Researcher: A tryptophan sits on a helix amid the site on our target, an ANTAR domain-containing protein from Actinomycetospora. The binder is an antibody Fv, numbered sequentially along each chain.

Target: MSDTAAGQVLPPHAITSATGILMERYDCTEDDATEVLIDWSLRTGVGLTDVVAWLIKDARSVPAGS

Starting design: VH: EVQLQQSGAELVKPGASVKLSCKASGYTFTDYIMYWVKQRPGQGPEWIGEIDPETGDTKFNEKFKSKATLTVDKSSSTAYIQLSSLTSEDSAVYYCSSTLQGTPPGELPEYWGQGTTLTVSS VL: DVVMTQTPKFLLVSAGDRVTITCKASQSILVALAWYQQKPGQSPKLLIYYAIFRYTGVPDRFTGSGYGTDFTFTISAVQAEDLAVYFCQQEKYLPYTFGGGTKLEIK

Co-folded model of the target and the binder:
């Protein structure tokens, strides 16, 4: 129910993590990265939460810290 | 294994109509948008249009809207393109392709048929 | 329609060479760009989607980059089996237009 709750409303840090991934991968601004996430959500009909979750999962090929 | 099996080559005269088929297997036919591409030698491919096999709803490149009619037969998992009032400009290879829906990314076509060669000749 | 300008139209290279192909969109398509390979007598095969993601089974010598209007496709070390025509396609705005293609031949 707080910003630590799984699933319902993504905390700001999850969205920030996703935009960070896109900014690095595409060499674009944070505003551009946000626009990409929204476009993916609208194009697929998939909620923004699930788009962000997918992107973070895709980036998981590098283990979180060591 | 997913397959899109297209109908065989066609040789037709100007002014005629032709109906090309694309039979899908190995996946749930209504889960994927089916779209069609025209490819002439020496030119880039052209996106013709798409059909949602679940609803029958279509979207077209305006260039092809009066030329092409897209349909599906859910019972046979087959999509069709009918091309009317044929001219030599319609001579091309025609491809069907299917797209995974509802999963980002991955909206792009992932499966392709082998193509059908259409020759329009006097 | 969004015009996709693909260059070069033709490349003749030796095995092991680095190949670079570009596509420019007439307006921003964000990242909605795919790269296809079409070998002689075959249907197109998807290599790269959303500008940078390799499709399943695509070797890592194939890479894509770009955002907005300027996109690049690279083969880091060309192999003989890479002989093909390569196309970009934008998927943001109907109709989903293709670049004119780049024919890659091995010397």
């Amino acid at each position: 129910m707080s910003d630590t709750a799984a699933g319902q409303v993504l905390p700001p840090h999850a969205i920030t993590s996703a935009t960070g991934i896109l900014m690095e991968r595409y060499d674009c601004t944070e505003d551009d990265a946000t626009e990409v996430l929204i476009d993916w959500s609208l194009r697929t009909g998939v909620g923004l939460t699930d788009v962000v979750a997918w992107l973070i999962k895709d980036a998981r090929s590098v283990p979180a810290g060591s | 294994e997913v397959q899109l099996q297209q109908s065989g080559a066609e040789l037709v005269k100007p002014g005629a109509s032709v109906k090309l088929s694309c039979k899908a297997s190995g996946y749930t036919f209504t889960d994927y948008i089916m779209y069609w591409v025209k490819q002439r030698p020496g030119q880039g491919p052209e996106w013709i249009g798409e059909i949602d096999p679940e609803t029958g709803d279509t979207k077209f490149n305006e260039k092809f809207k009066s030329k092409a009619t897209l349909t599906v037969d859910k019972s046979s998992s087959t999509a069709y393109i009918q091309l009317s009032s044929l001219t030599s400009e319609d001579s091309a290879v025609y491809y069907c392709s299917s797209t995974l829906q509802g999963t980002p990314p991955g909206e792009l076509p992932e499966y392709w048929g082998q193509g059908t060669t259409l020759t329009v000749s006097s | 329609d969004v015009v996709m300008t693909q260059t070069p139209k033709f490349l003749l290279v030796s095995a092991g060479d680095r190949v670079t192909i570009t596509c420019k969109a007439s307006q921003s398509i964000l990242v909605a760009l795919a790269w296809y390979q079409q070998k002689p007598g075959q249907s197109p095969k998807l290599l790269i989607y959303y500008a940078i993601f390799r499709y399943t089974g695509v070797p890592d010598r194939f890479t894509g980059s770009g955002y907005g209007t300027d996109f690049t496709f690279t083969i880091s070390a060309v192999q003989a089996e890479d002989l093909a025509v390569y196309f970009c396609q934008q998927e943001k705005y109907l109709p989903y237009t293709f670049g004119g293609g780049t024919k890659l031949e091995i010397k």

Modeller: That is Trp40. All structures and outcomes here are computed predictions, not measurements. Antibody residues carry a heavy-chain or light-chain label; unlabelled residues are the target's.

Researcher: Heavy-chain Pro105 rests on Trp54, and light-chain Phe53 on Trp40 and Trp54. Is heavy-chain P105L + light-chain F53I favourable?

Modeller: No, it is predicted to be unfavourable. The leucine reaches both tryptophans, but the isoleucine has no lasting contact and heavy-chain Pro104 leaves Val46. Removing proline may loosen the loop.

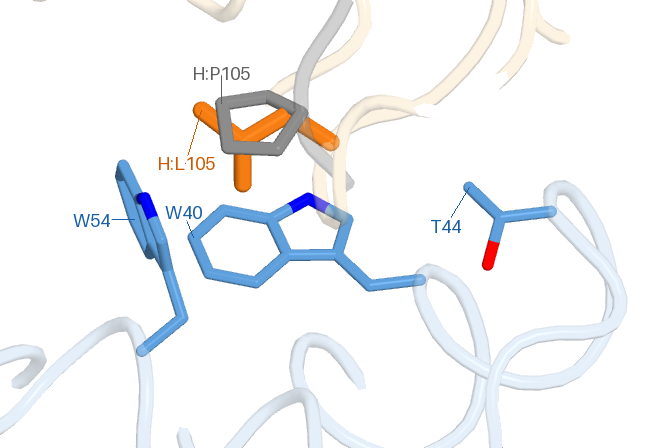
Heavy-chain P105L near Trp40 and Trp54, with the old side chain gray, the new one orange and target residues blue. Dashes in these pictures mark polar contacts in a single prediction; only those that persist from model to model count as bonds in the text.

Researcher: Light-chain Val31 contacts Tyr26, Val36 and Trp40; light-chain Tyr50 contacts Trp40 and hydrogen-bonds to Tyr26's backbone. Does light-chain V31W + Y50M undermine the starting design?

Modeller: Yes, in the prediction. The antibody cannot be placed reliably. Tryptophan may be too bulky for valine's niche.

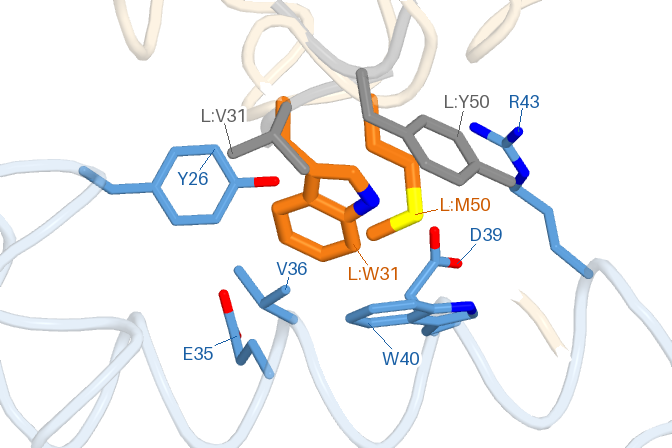
Light-chain V31W + Y50M near Tyr26, Val36 and Trp40.

Researcher: Heavy-chain Glu107 has no lasting contact; light-chain Lys92 pairs with Asp39, close to the like-charged Arg43. Does heavy-chain E107D + light-chain K92R hold more tightly?

Modeller: Seemingly not; the predicted grip stays similar. The aspartate remains idle and the arginine pairs with Glu35, trading one salt bridge for another.

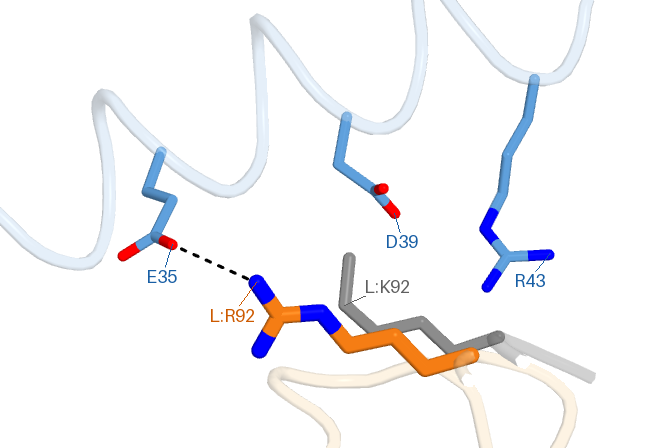
Light-chain K92R near Glu35, Asp39 and Arg43.

Researcher: Heavy-chain Thr103 grazes Thr44 and Val46, while light-chain Tyr50 meets Tyr26 and Trp40. What effect has heavy-chain T103Q + light-chain Y50H?

Modeller: None, as modelled. Glutamine stays peripheral, and histidine, also aromatic, preserves tyrosine's hydrogen bond and packing.

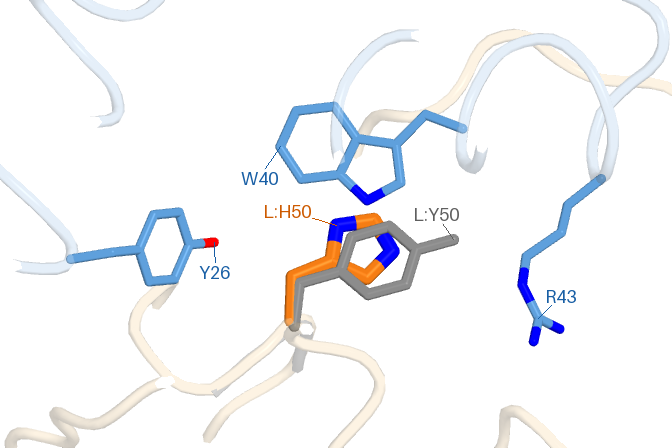
Light-chain Y50H near Tyr26 and Trp40.

Researcher: In CDR-H3, heavy-chain Gly102 brushes Thr44 and Val46, and heavy-chain Leu108 has no stable contact. Is heavy-chain G102N + L108R favourable?

Modeller: Yes, it is predicted favourable and becomes the best design so far. The asparagine's backbone hydrogen-bonds to Thr44's, perhaps anchoring the loop, although heavy-chain Pro104 leaves Val46. The arginine stays unengaged, but either replacement could contribute.

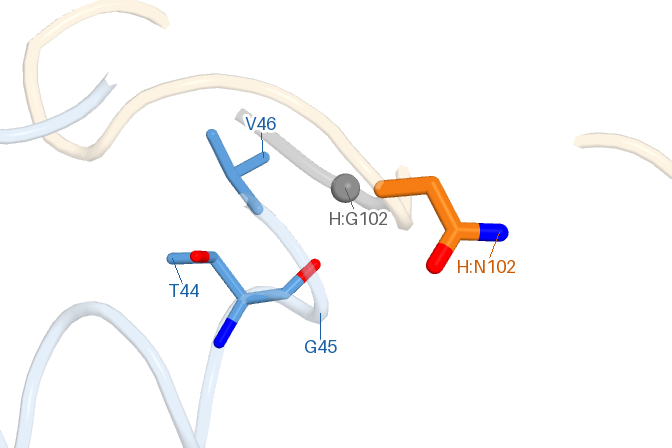
Heavy-chain G102N near Thr44, Gly45 and Val46.

Researcher: Light-chain Leu30 lies along Glu35, Val36 and Asp39, and light-chain Ile52 against Arg25 and Tyr26. Does light-chain L30W + I52V undermine that design?

Modeller: Yes, severely, by prediction. No dependable binding arrangement emerges. Tryptophan may crowd the helix while the shorter valine gives up packing.

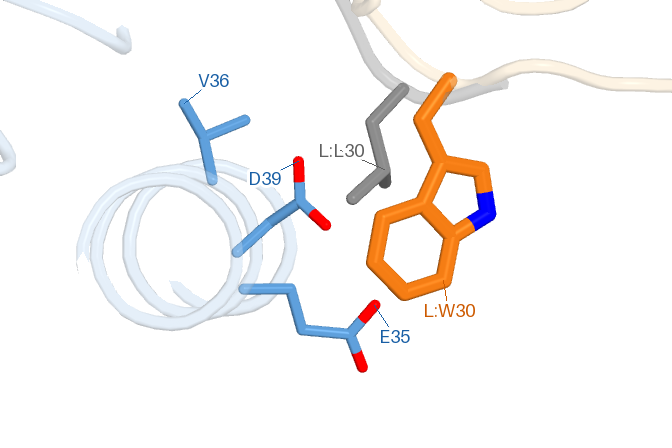
Light-chain L30W near Glu35, Val36 and Asp39.

Researcher: Heavy-chain Thr103 skims Thr44 and Val46; light-chain Val31 nestles among Tyr26, Val36 and Trp40. Does heavy-chain T103V + light-chain V31T hold more tightly?

Modeller: Seemingly yes, as computed, so both carry forward. The new valine stays peripheral. Threonine keeps roughly the old shape while adding a hydrogen bond to Trp40, a plausible benefit. Neighbours shift too: heavy-chain Pro104 regains Val46 and heavy-chain Glu107 meets Trp54, while light-chain Tyr67 loses its Asp32 hydrogen bond.

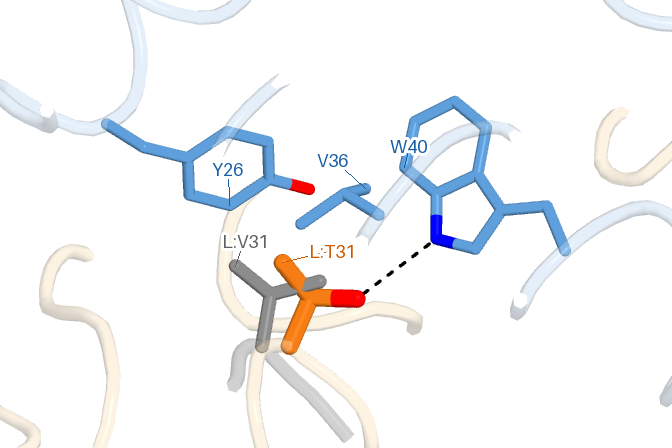
Light-chain V31T near Tyr26, Val36 and Trp40.

Researcher: Light-chain Ala32 grazes Arg43, and light-chain Phe53 contacts Arg25, Trp40 and Trp54. What effect has light-chain A32S + F53I?

Modeller: None is predicted, so neither is kept. Serine hydrogen-bonds to Arg43, while isoleucine only brushes Trp54. Gain and loss may cancel.

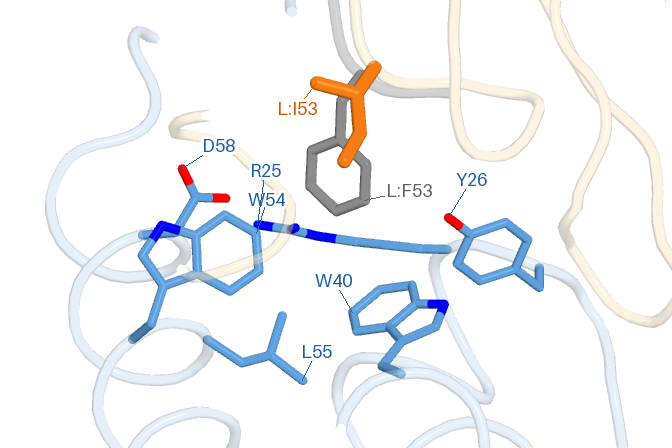
Light-chain F53I near Arg25, Trp40 and Trp54.

Researcher: Heavy-chain Thr55 and Leu100 lack stable contacts, light-chain Ala32 grazes Arg43, and light-chain Lys92 pairs with Asp39. Is heavy-chain T55N + L100K + light-chain A32S + K92Y favourable?

Modeller: Yes, the prediction favours it, making it the best design so far. Both heavy-chain positions stay unengaged. Serine hydrogen-bonds to Arg43, and tyrosine lies against Asp39 and Arg43. A neutral ring may suit those opposite charges, though no replacement earns sole credit.

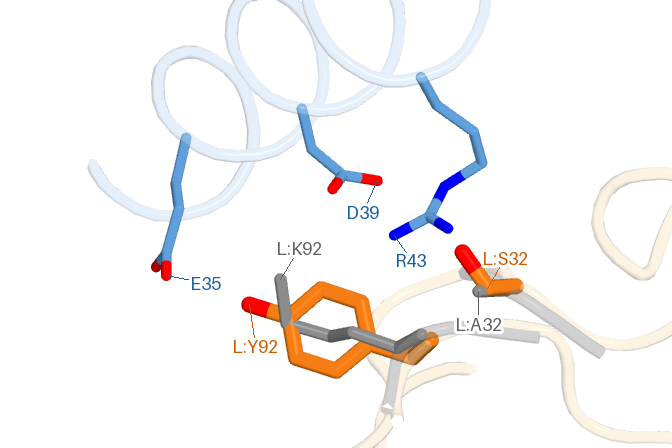
Light-chain K92Y + A32S near Asp39 and Arg43.

Researcher: Light-chain Ile52 contacts Arg25 and Tyr26; light-chain Tyr92 spans Asp39 and Arg43. Does light-chain I52Y + Y92E undermine that design?

Modeller: Yes, as modelled. The new tyrosine keeps isoleucine's partners. Glutamate forms a salt bridge and a backbone hydrogen bond with Arg43, but approaches Asp39, where repulsion may outweigh them. Heavy-chain Pro105 also loses Thr44.

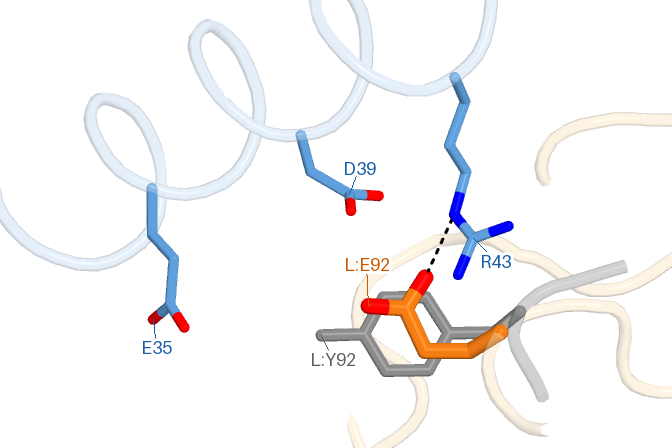
Light-chain Y92E near Asp39 and Arg43.

Researcher: Light-chain Leu30 rests on Glu35 and Asp39, light-chain Tyr92 on Asp39 and Arg43. Does light-chain L30F + Y92R hold more tightly?

Modeller: Seemingly not; the predicted grip loosens. Phenylalanine only skims Glu35. Arginine pairs with Asp39 but nears Arg43, so either charge here seems to meet a repelling neighbour.

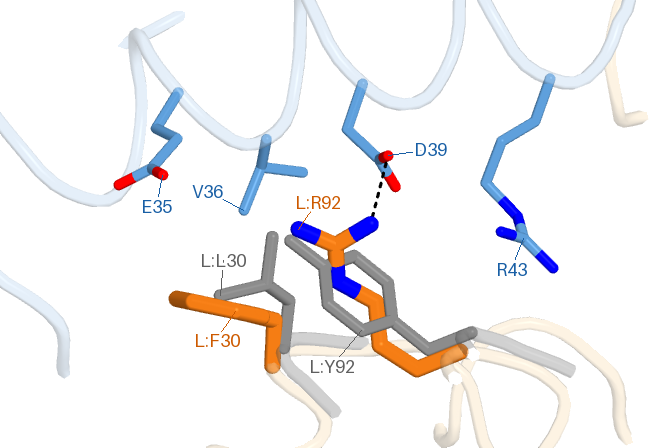
Light-chain Y92R + L30F near Glu35, Asp39 and Arg43.

Researcher: In CDR-L3, light-chain Glu91 has a backbone hydrogen bond with Arg43, which light-chain Tyr96 brushes. What effect has light-chain E91D + Y96E?

Modeller: None, as computed. Aspartate keeps the bond and adds a salt bridge to Arg43; the new glutamate loses touch. Exposed salt bridges often gain little over water.

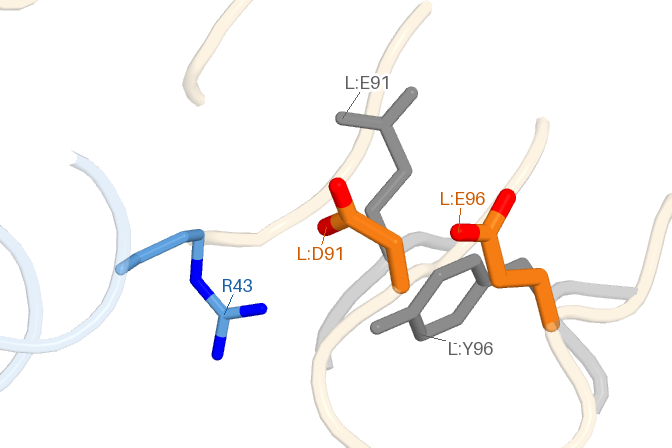
Light-chain E91D + Y96E near Arg43.

Researcher: Heavy-chain Pro104 contacts Val46 and Trp54, and light-chain Ile52 meets Arg25 and Tyr26. Is heavy-chain P104M + light-chain I52Y favourable?

Modeller: It is predicted to be neutral. Both keep their partners, methionine also reaches Asp50, and light-chain Tyr67 regains its Asp32 hydrogen bond. This tolerance suggests light-chain Y92E caused the earlier decline.

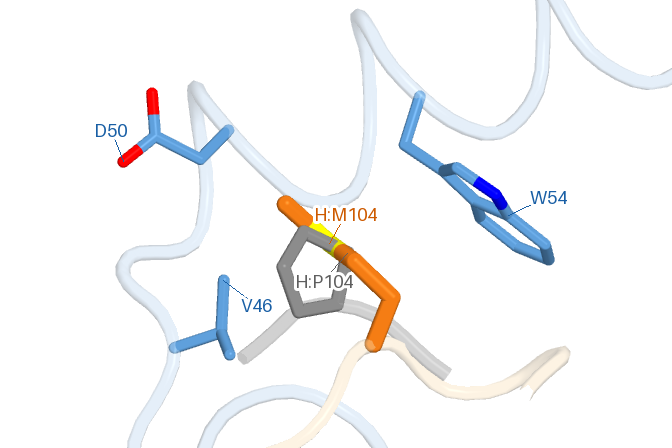
Heavy-chain P104M near Val46, Asp50 and Trp54.

Researcher: Heavy-chain Pro104 sits on Val46 and Trp54; light-chain Phe53 touches Trp40, Trp54, Leu55 and Asp58. Does heavy-chain P104G + light-chain F53I undermine the best design so far?

Modeller: No, it keeps pace in the prediction, without displacing it. Both shed most of their packing, so the contacts leave this unexplained.

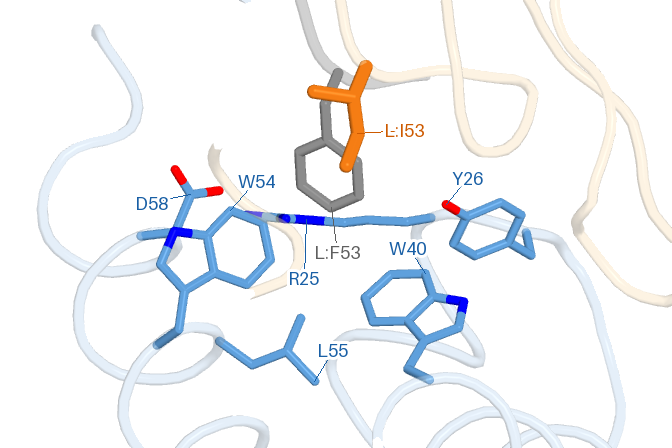
Light-chain F53I near Tyr26, Trp40 and Trp54.

Researcher: Light-chain Ala51 grazes Tyr26, and light-chain Tyr92 covers Asp39 and Arg43. Does light-chain A51Y + Y92W hold more tightly?

Modeller: Seemingly not; the predicted grip loosens sharply, and the placement becomes unreliable. Both add bulk, and either might obstruct the fit.

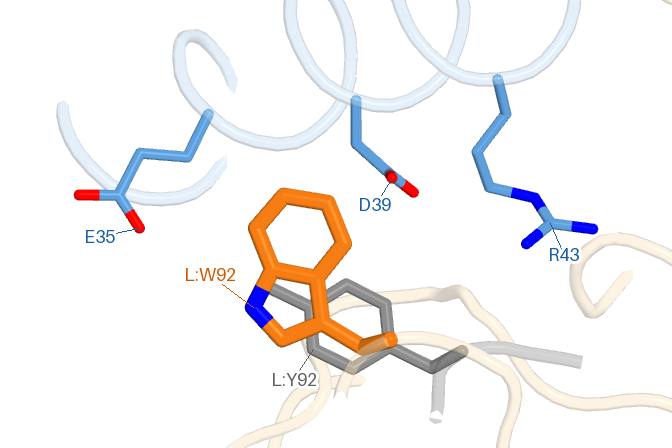
Light-chain Y92W near Asp39 and Arg43.

Researcher: Heavy-chain Asp52 and Pro109 have no lasting target contacts. What effect has heavy-chain D52N + P109Q?

Modeller: Improvement, by prediction, so both carry forward. Neither engages the target, yet heavy-chain Pro105 gains Val51 and heavy-chain Glu107 hydrogen-bonds to Trp54. CDR-H3 may settle differently without that proline.

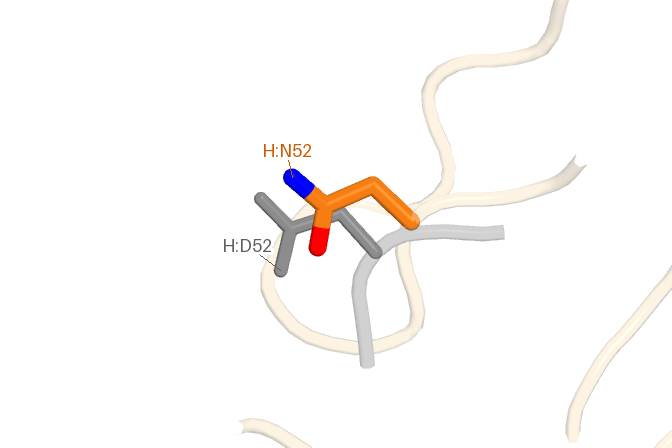
Heavy-chain D52N, with no target residue close enough to draw.

Researcher: Light-chain Leu30 contacts Glu35 and Asp39, and light-chain Phe53 both tryptophans. Is light-chain L30N + F53N favourable?

Modeller: No, it is predicted to be strongly unfavourable. Both asparagines make only glancing contact, and heavy-chain Glu107 loses its Trp54 hydrogen bond. Small polar side chains probably cannot supply the hydrophobic cover.

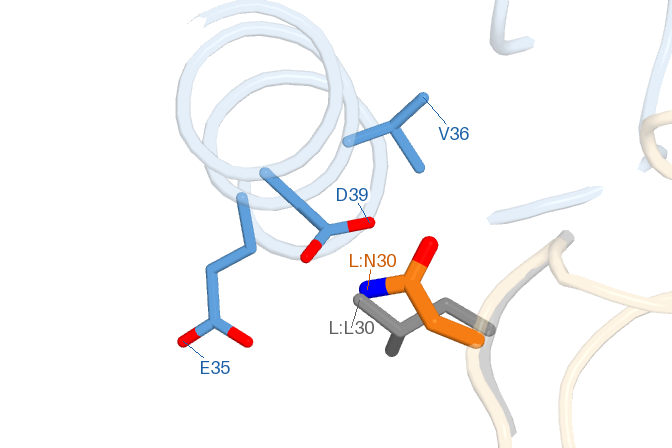
Light-chain L30N near Glu35, Val36 and Asp39.

Researcher: Heavy-chain Gly106 brushes Trp54, and light-chain Ile52 lies against Arg25 and Tyr26. Does heavy-chain G106S + light-chain I52F undermine the best design so far?

Modeller: Yes, greatly, as modelled. Phenylalanine keeps isoleucine's partners, and serine packs against and hydrogen-bonds to Trp54. However, heavy-chain Pro105 loses Val51 and heavy-chain Glu107 its Trp54 bond. Since tyrosine seemed tolerated at light-chain 52, the loop may need its flexible glycine.

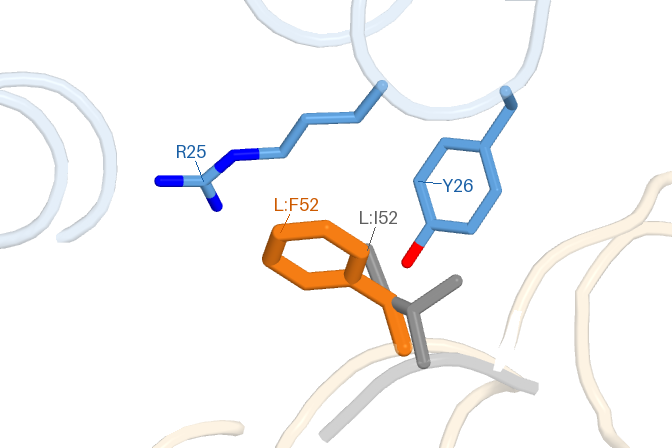
Light-chain I52F near Arg25 and Tyr26.

Researcher: Which design is best overall?

Modeller: The one carrying heavy-chain D52N + T55N + L100K + G102N + T103V + L108R + P109Q and light-chain V31T + A32S + K92Y. Its predicted interface is confident and far better than the starting one.

Final design: VH: EVQLQQSGAELVKPGASVKLSCKASGYTFTDYIMYWVKQRPGQGPEWIGEINPENGDTKFNEKFKSKATLTVDKSSSTAYIQLSSLTSEDSAVYYCSSTKQNVPPGERQEYWGQGTTLTVSS VL: DVVMTQTPKFLLVSAGDRVTITCKASQSILTSLAWYQQKPGQSPKLLIYYAIFRYTGVPDRFTGSGYGTDFTFTISAVQAEDLAVYFCQQEYYLPYTFGGGTKLEIK

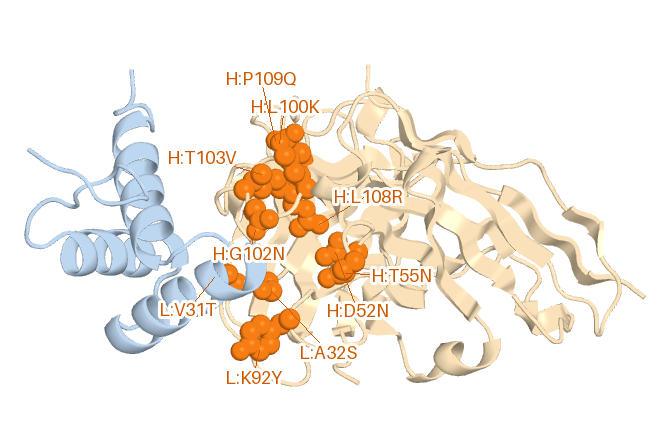
The final complex, target pale blue and binder pale orange, with changed side chains as orange spheres.

Researcher: What does this target want from a binder?

Modeller: Around Tyr26 and Trp40, the predictions favour a compact hydrogen-bonding threonine at light-chain 31 and an aromatic ring at light-chain 50. Along Glu35, Asp39 and Arg43, they favour leucine at light-chain 30, neutral tyrosine at light-chain 92, and an acid at light-chain 91 keeping the backbone hydrogen bond. Light-chain 52 and 53 supply hydrophobic packing, with some latitude. In CDR-H3, heavy-chain Asn102 bonds to Thr44's backbone, while heavy-chain Pro105 and Glu107 hold Trp54.

Although replacements come in groups and blame is uncertain, the predictions discourage large rings at light-chain 30, 31 and 51, charge or tryptophan at light-chain 92, small polar residues at light-chain 30 and 53 together, and disturbing heavy-chain Pro105 or Gly106.